Interviewer: The target is a MORN repeat-containing protein from Moraxella bovoculi: MLAGAVHAKELPERFNELIRTDEGCYLNNSFPKPKETASWTGGCVDGWADGFGVMRWHSDGVLTETYVGEYKKGRINGVGQYTW

The starting antibody Fv, numbered sequentially along each chain, is: VH: QVQLQQSDAELVKPGASVKISCKASGYDFTLDSIHWVKQKPEQGLEWIGYIVLLIGSTKYNEKFKGKATLTADKSSSTAYMQLNSLTSEDSAVYFCKMHSKHYWGQGTTLTVSS VL: DIVMTQSQKFMSTSLGNRVSVTCKASQNIGDAVAWFQQKPGQSPKTLIYSASNRASGVPDRFTGSGSGTDFTLTINNVQSEDLAEYFCQQKYNEPYTFGGGTKLEIK

Folding the sequences together gives this model.
Amino acid sequence: MLAGAVHAKELPERFNELIRTDEGCYLNNSFPKPKETASWTGGCVDGWADGFGVMRWHSDGVLTETYVGEYKKGRINGVGQYTW
Amino acid sequence: QVQLQQSDAELVKPGASVKISCKASGYDFTLDSIHWVKQKPEQGLEWIGYIVLLIGSTKYNEKFKGKATLTADKSSSTAYMQLNSLTSEDSAVYFCKMHSKHYWGQGTTLTVSS
Amino acid sequence: DIVMTQSQKFMSTSLGNRVSVTCKASQNIGDAVAWFQQKPGQSPKTLIYSASNRASGVPDRFTGSGSGTDFTLTINNVQSEDLAEYFCQQKYNEPYTFGGGTKLEIK
């Protein structure tokens, strides 16, 4: 057991470089782009987008893509539908 | 103008079931999800679960599995929560909340009394 | 379950003052915190999401700060209509738990 577990820790640096959805869930395989935002109607597990839901991306406030399906650990998992 | 309108207050006997509705207007919520929250007098808020309306996917707080069942009717833009096997511990105000737009329903008071 | 602790159950202040409501998480949750205002007899209203982002229509005098385990809602220039109870909620992991609330009185 590590003594470091008693101190509050920052999120991993990897989270700091990833797209965060409006509800605070992170996407695992994305680099942040200026003016790009994402919203997620599914759940969060350990900070990652997780479960079934609707992911929507906006660029400069304009909806650009919609994905309906499953995320696991912040990545698309399995089969889903895109609309752009 | 977006609104979430919940069904009226309920007074029921122990052992019964109740179904609380949450109707969305002014917004097509099928691409959104609805969360449900319990508030007892002088107590905090408890998250019950959510339903993703387009696909019917649900997630529950383990504490409420078997107690609550979340469903939706997309054609009427209405989410439902059924509460089963009611006891006095279920007496509370129940809120629905739209996930992405931060709108809350007005609350539905449930009183379970002999 | 992640426990969210609001150690101050009641606070009292005067108009125009600055007040801070605190919330502590039982583990690191990054910035996955929302703050809610509930006035007597009303439903909750979202003030802050993702620790520091104001929801639409929320006055600038409400600010959120913090990350990791310690979070603060600051109300500058307190107004009479700020008489309410304030709750935090973590959105990091299911179940999405709330703090116990802090009731703000305006004297």

Designer: Every structure and effect here comes from a computed prediction of the interface, not from measurement.

Interviewer: Would ordering heavy S100W give me a better binder?

Designer: No, a worse one is predicted. This CDR-H3 serine only grazes target E23 and R56. Tryptophan may be too bulky here, but the variant has no reliable pose to confirm that.

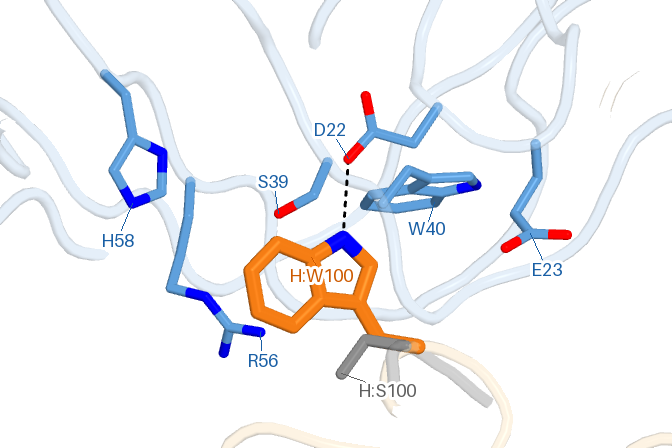
Heavy S100W near target E23, S39 and R56, with the old side chain gray, the new one orange and target residues blue. The close-ups each come from a single predicted structure, whose polar contacts are dashed; the description keeps to bonds found in a majority of the models.

Interviewer: With heavy Y50N, does the binder hold on any differently?

Designer: Yes, it is predicted to lose much of its hold. The CDR-H2 tyrosine lies against target G42 and G43 and hydrogen-bonds to the G43 backbone. Asparagine yields no convincing placement, perhaps because the exposed glycine backbone needs a broad ring to cover it.

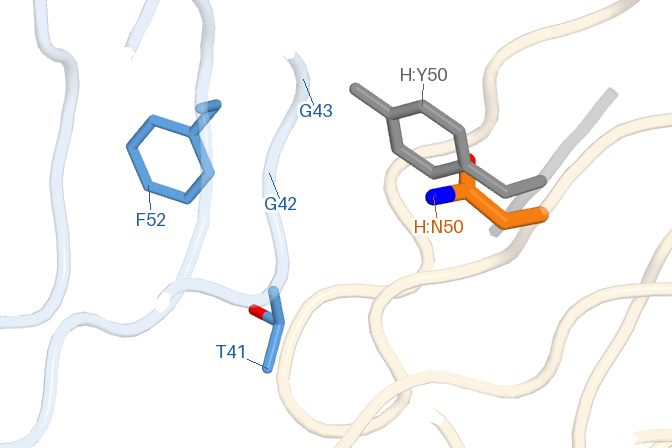
Heavy Y50N beside target G42 and G43.

Interviewer: Suppose someone swaps in heavy S100L. Is that an upgrade?

Designer: Yes, a large predicted upgrade, and it becomes the incumbent. Leucine rests against target E23, S39 and T41, plausibly filling space that serine leaves empty without tryptophan's bulk. Heavy S33 gains packing with target T41 and heavy S57 bonds to the target F52 backbone, though light N93 loses a hydrogen bond to target D46.

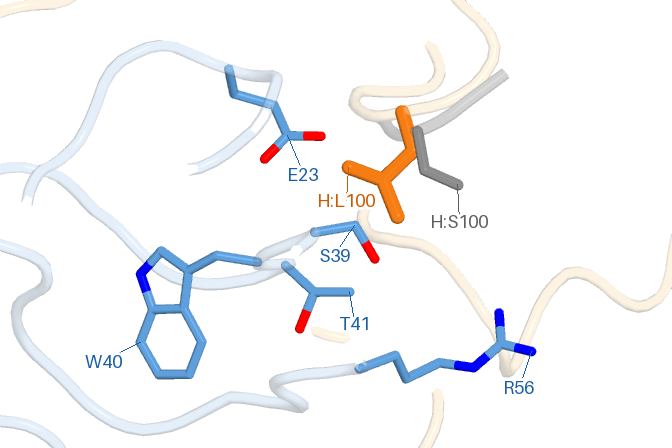
Heavy S100L among target E23, S39 and T41.

Interviewer: How do you rate light Y92F for binding?

Designer: Neutral, by the prediction, so the incumbent stays. Either ring in CDR-L3 contacts target L11, D46 and G47. The hydrogen bonds to D46 disappear, but the backbone pairing with G47 survives.

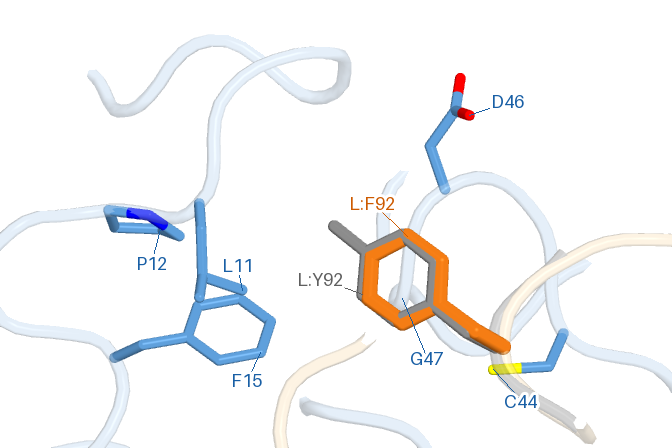
Light Y92F near target L11, D46 and G47.

Interviewer: Does heavy L31E with heavy H99K undermine what the incumbent does well?

Designer: No, the pair builds on its predicted binding, and both carry forward. In CDR-H3, lysine keeps histidine's contacts with target T41 and the W40 backbone, and adds salt bridges to target D22 and E23. In CDR-H1, glutamate only brushes target T41 and R56, whereas leucine packs against R56. Heavy L100 also loses target T41. Charge pairing is a plausible source of the gain, but this step cannot separate the substitutions.

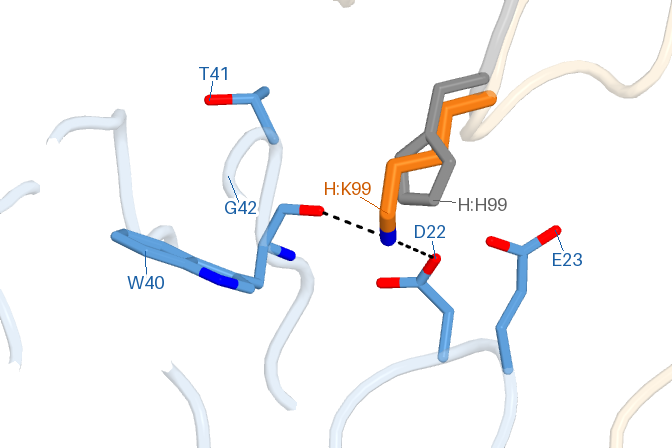
Heavy H99K with target D22, E23, W40 and T41.

Interviewer: Would light Y92F give me a better binder on this new background?

Designer: No, an equivalent one is expected, and tyrosine stays. Phenylalanine preserves the packing and the backbone pairing with target D46 and G47, suggesting that the hydroxyl's bond to D46 adds little.

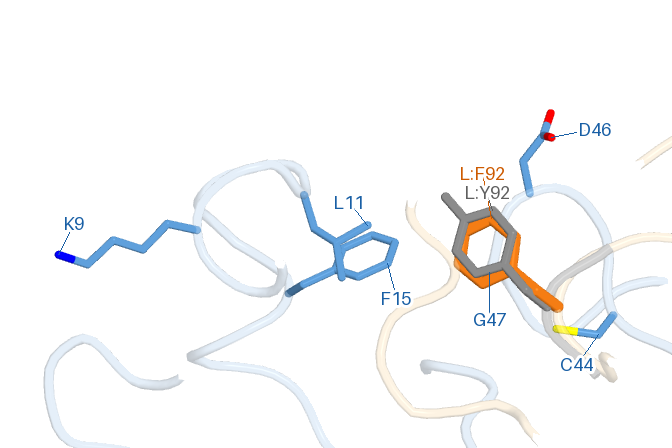
Light Y92F beside target L11, D46 and G47.

Interviewer: If we swap in heavy K99A, does the grip change?

Designer: Yes, the modelled grip weakens. Alanine makes no lasting contact, giving up the salt bridges to target D22 and E23 and the bond to the W40 backbone. Light K91 loses its bridge to target E23 too. This acidic patch appears to reward a long, positive side chain.

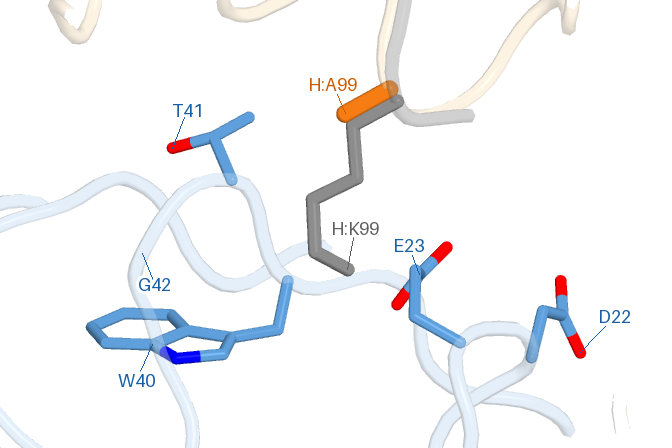
Heavy K99A near target D22, E23 and W40.

Interviewer: Would heavy S33Y be an upgrade?

Designer: No, a steep predicted downgrade. This CDR-H1 serine sits against target T41 and hydrogen-bonds to its backbone. No trustworthy pose emerges with tyrosine, so crowding of that close contact is only an inference.

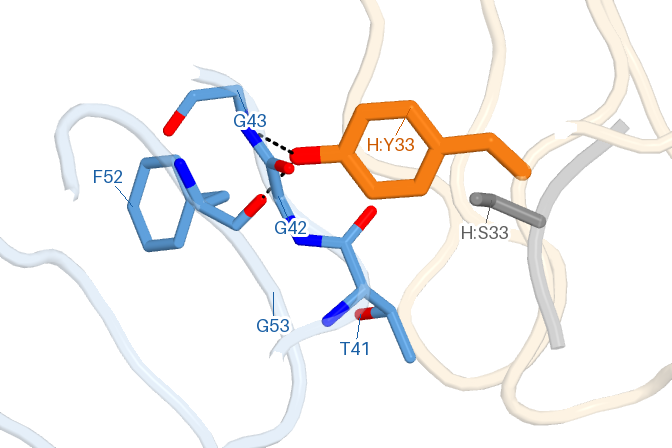
Heavy S33Y near target T41, G42 and F52.

Interviewer: Rate heavy Y50D together with light S50L.

Designer: Harmful, the prediction says. Aspartate has no stable contact to replace the ring on target G42 and G43. In CDR-L2, leucine trades serine's hydrogen bonds to the target E23 and G24 backbone for packing against R20 and E23. A new salt bridge from heavy K59 to target D50 does not compensate, and either substitution could be responsible.

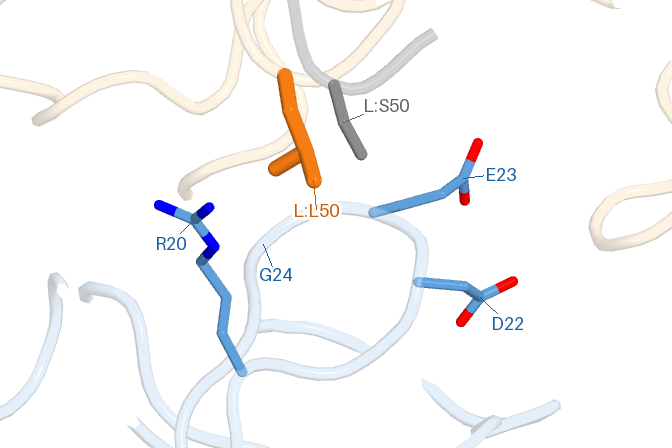
Light S50L beside target R20, E23 and G24.

Interviewer: Does light D31E undermine the incumbent?

Designer: No, predicted binding keeps pace, though it is not adopted. The CDR-L1 aspartate forms a salt bridge with target R20 and a hydrogen bond with Y26, while glutamate hardly meets either. New contacts, from heavy E31 to target R56 and light Y49 to target D22, may offset that.

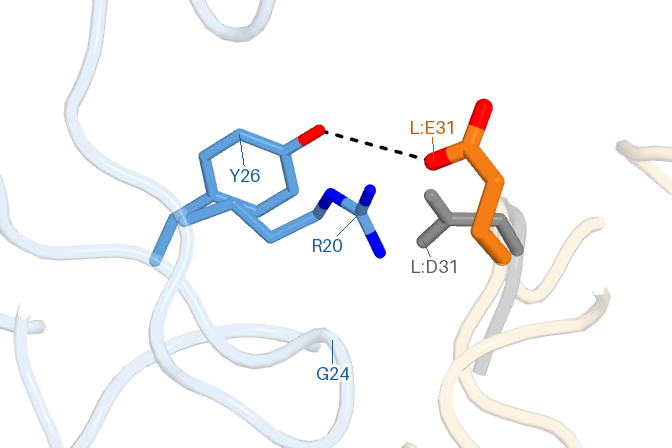
Light D31E with target R20, G24 and Y26.

Interviewer: Would ordering heavy I55F get me a better binder?

Designer: No, a worse one is expected. In CDR-H2, phenylalanine keeps isoleucine's contacts with target F52 and G53 and also reaches V68, but heavy S57 loses its bond to the target F52 backbone. The larger ring may shift the loop, so extra packing need not help.

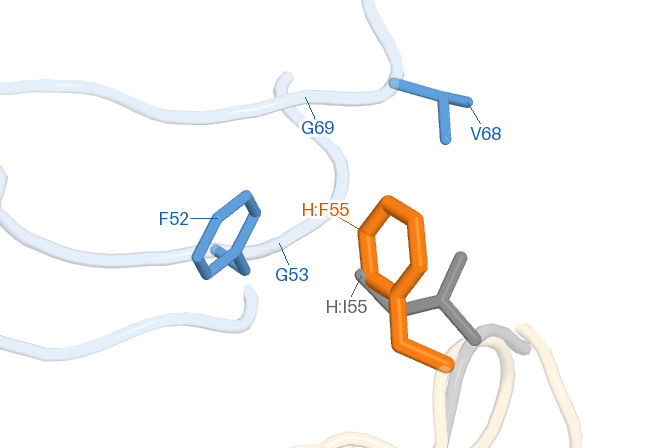
Heavy I55F near target F52, G53 and V68.

Interviewer: With heavy Y50L and heavy L100Y, does the binder hold on differently?

Designer: Yes, its predicted hold falls sharply. Heavy L50 only skims the target glycines that tyrosine covers. Heavy Y100 keeps leucine's contacts with target D22 and S39 and adds W40, but heavy K99 loses its bridge to target E23. I suspect the missing ring at heavy 50, although the effects are not separated.

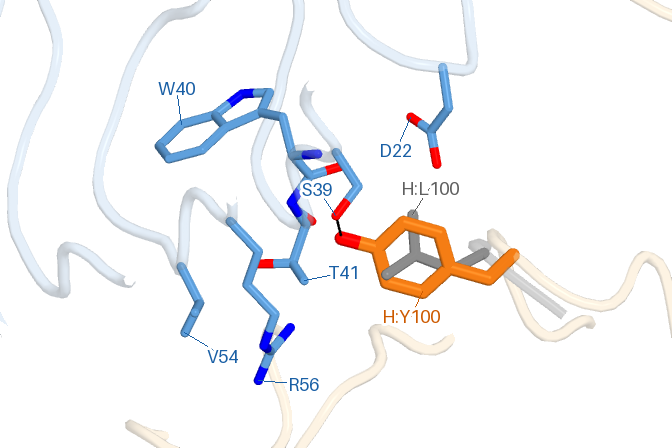
Heavy L100Y among target D22, S39 and W40.

Interviewer: Suppose heavy Y50P and light D31V go in together. Is that an upgrade?

Designer: No, a large computed downgrade. Proline makes no persistent contact where tyrosine covers target G42 and G43. Valine still touches target R20, but cannot form aspartate's salt bridge or its bond to target Y26. Both losses may contribute.

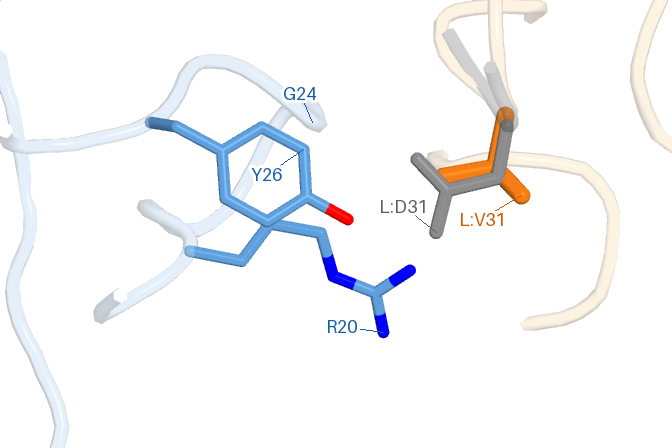
Light D31V beside target R20 and Y26.

Interviewer: How does heavy S33D rate?

Designer: Very harmful to predicted binding. Aspartate still touches target T41 but loses serine's hydrogen bond to its backbone. Heavy S57 also loses its bond to target F52, and heavy K99 its bridge to target E23. Together with the tyrosine result, this suggests a need for a small, uncharged hydrogen-bonding group.

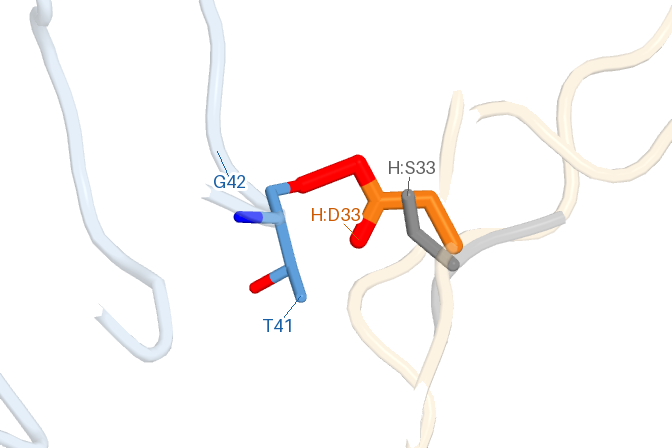
Heavy S33D next to target T41 and G42.

Interviewer: Does heavy V52W with light D31V undermine the incumbent?

Designer: Yes, it undermines the modelled binding. Heavy V52 in CDR-H2 touches target T41 and G53. Tryptophan spreads over target F52, G53, V54 and V68, but heavy S33, L54 and I55 each lose packing, possibly through crowding. Light V31 again gives up the polar bonds to target R20 and Y26, so neither substitution takes sole blame.

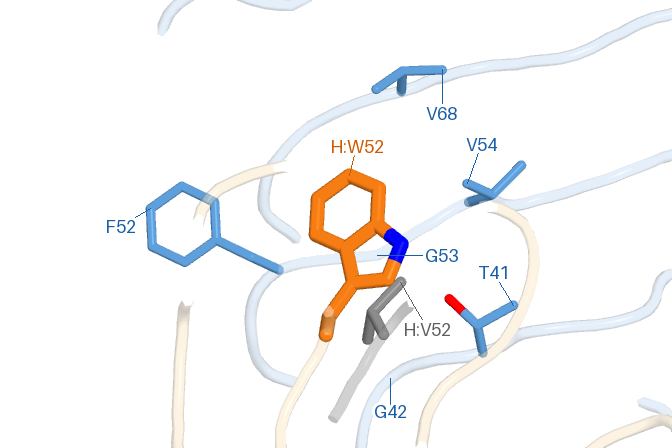
Heavy V52W among target F52, G53, V54 and V68.

Interviewer: Would light D31E plus light Y92F give me a better binder?

Designer: No, the prediction is an equivalent binder, and the incumbent stays. Here glutamate keeps the salt bridge to target R20, though not the bond to Y26. Phenylalanine keeps the backbone pairing with target D46 and G47 but loses L11.

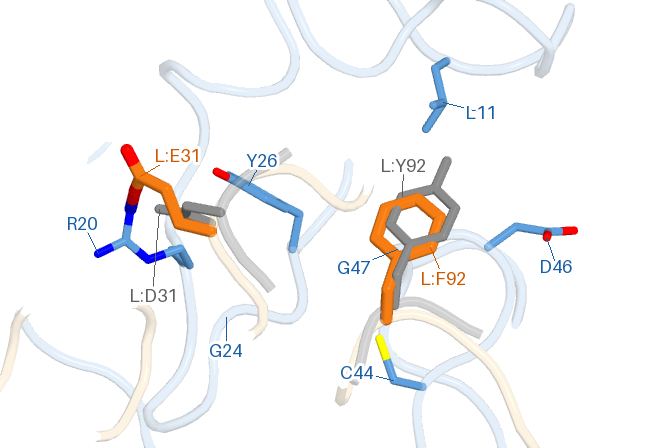
Light D31E and Y92F with target R20, Y26, D46 and G47.

Interviewer: Which design comes out best overall?

Designer: The one carrying heavy L31E, H99K and S100L. It is predicted to bind far better than the start, with moderate confidence in its interface: VH: QVQLQQSDAELVKPGASVKISCKASGYDFTEDSIHWVKQKPEQGLEWIGYIVLLIGSTKYNEKFKGKATLTADKSSSTAYMQLNSLTSEDSAVYFCKMKLKHYWGQGTTLTVSS VL: DIVMTQSQKFMSTSLGNRVSVTCKASQNIGDAVAWFQQKPGQSPKTLIYSASNRASGVPDRFTGSGSGTDFTLTINNVQSEDLAEYFCQQKYNEPYTFGGGTKLEIK

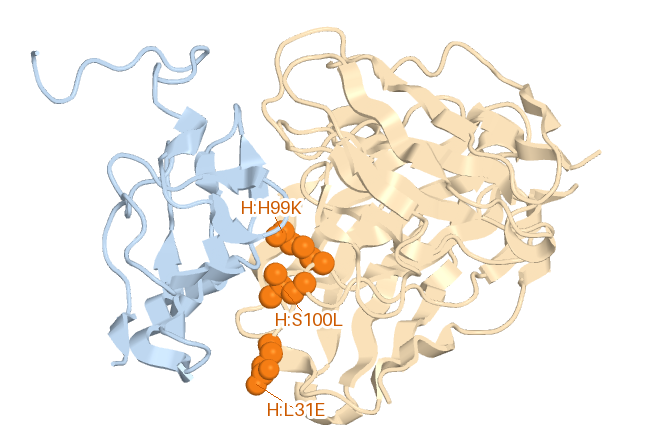
The final complex, with the target pale blue, the binder pale orange and side chains that differ from the start as orange spheres.

Interviewer: What does this target want from a binder?

Designer: The predictions favor lysine at heavy 99 facing target D22 and E23, beside a medium-sized hydrophobic leucine at heavy 100. Along the backbone of target T41 to G43, they favor a small serine at heavy 33 and tyrosine at heavy 50. The light chain tolerates conservative changes: either acidic residue at 31 near target R20, and tyrosine or phenylalanine at 92 against target D46 and G47.

They argue against replacing heavy Y50, trimming heavy K99 to alanine, or putting bulk or negative charge at heavy 33. They also lean against aromatic rings at heavy 52, 55 and 100, although the evidence at 52 comes only from a paired substitution. Where those rings add contacts, neighboring residues lose some of their own.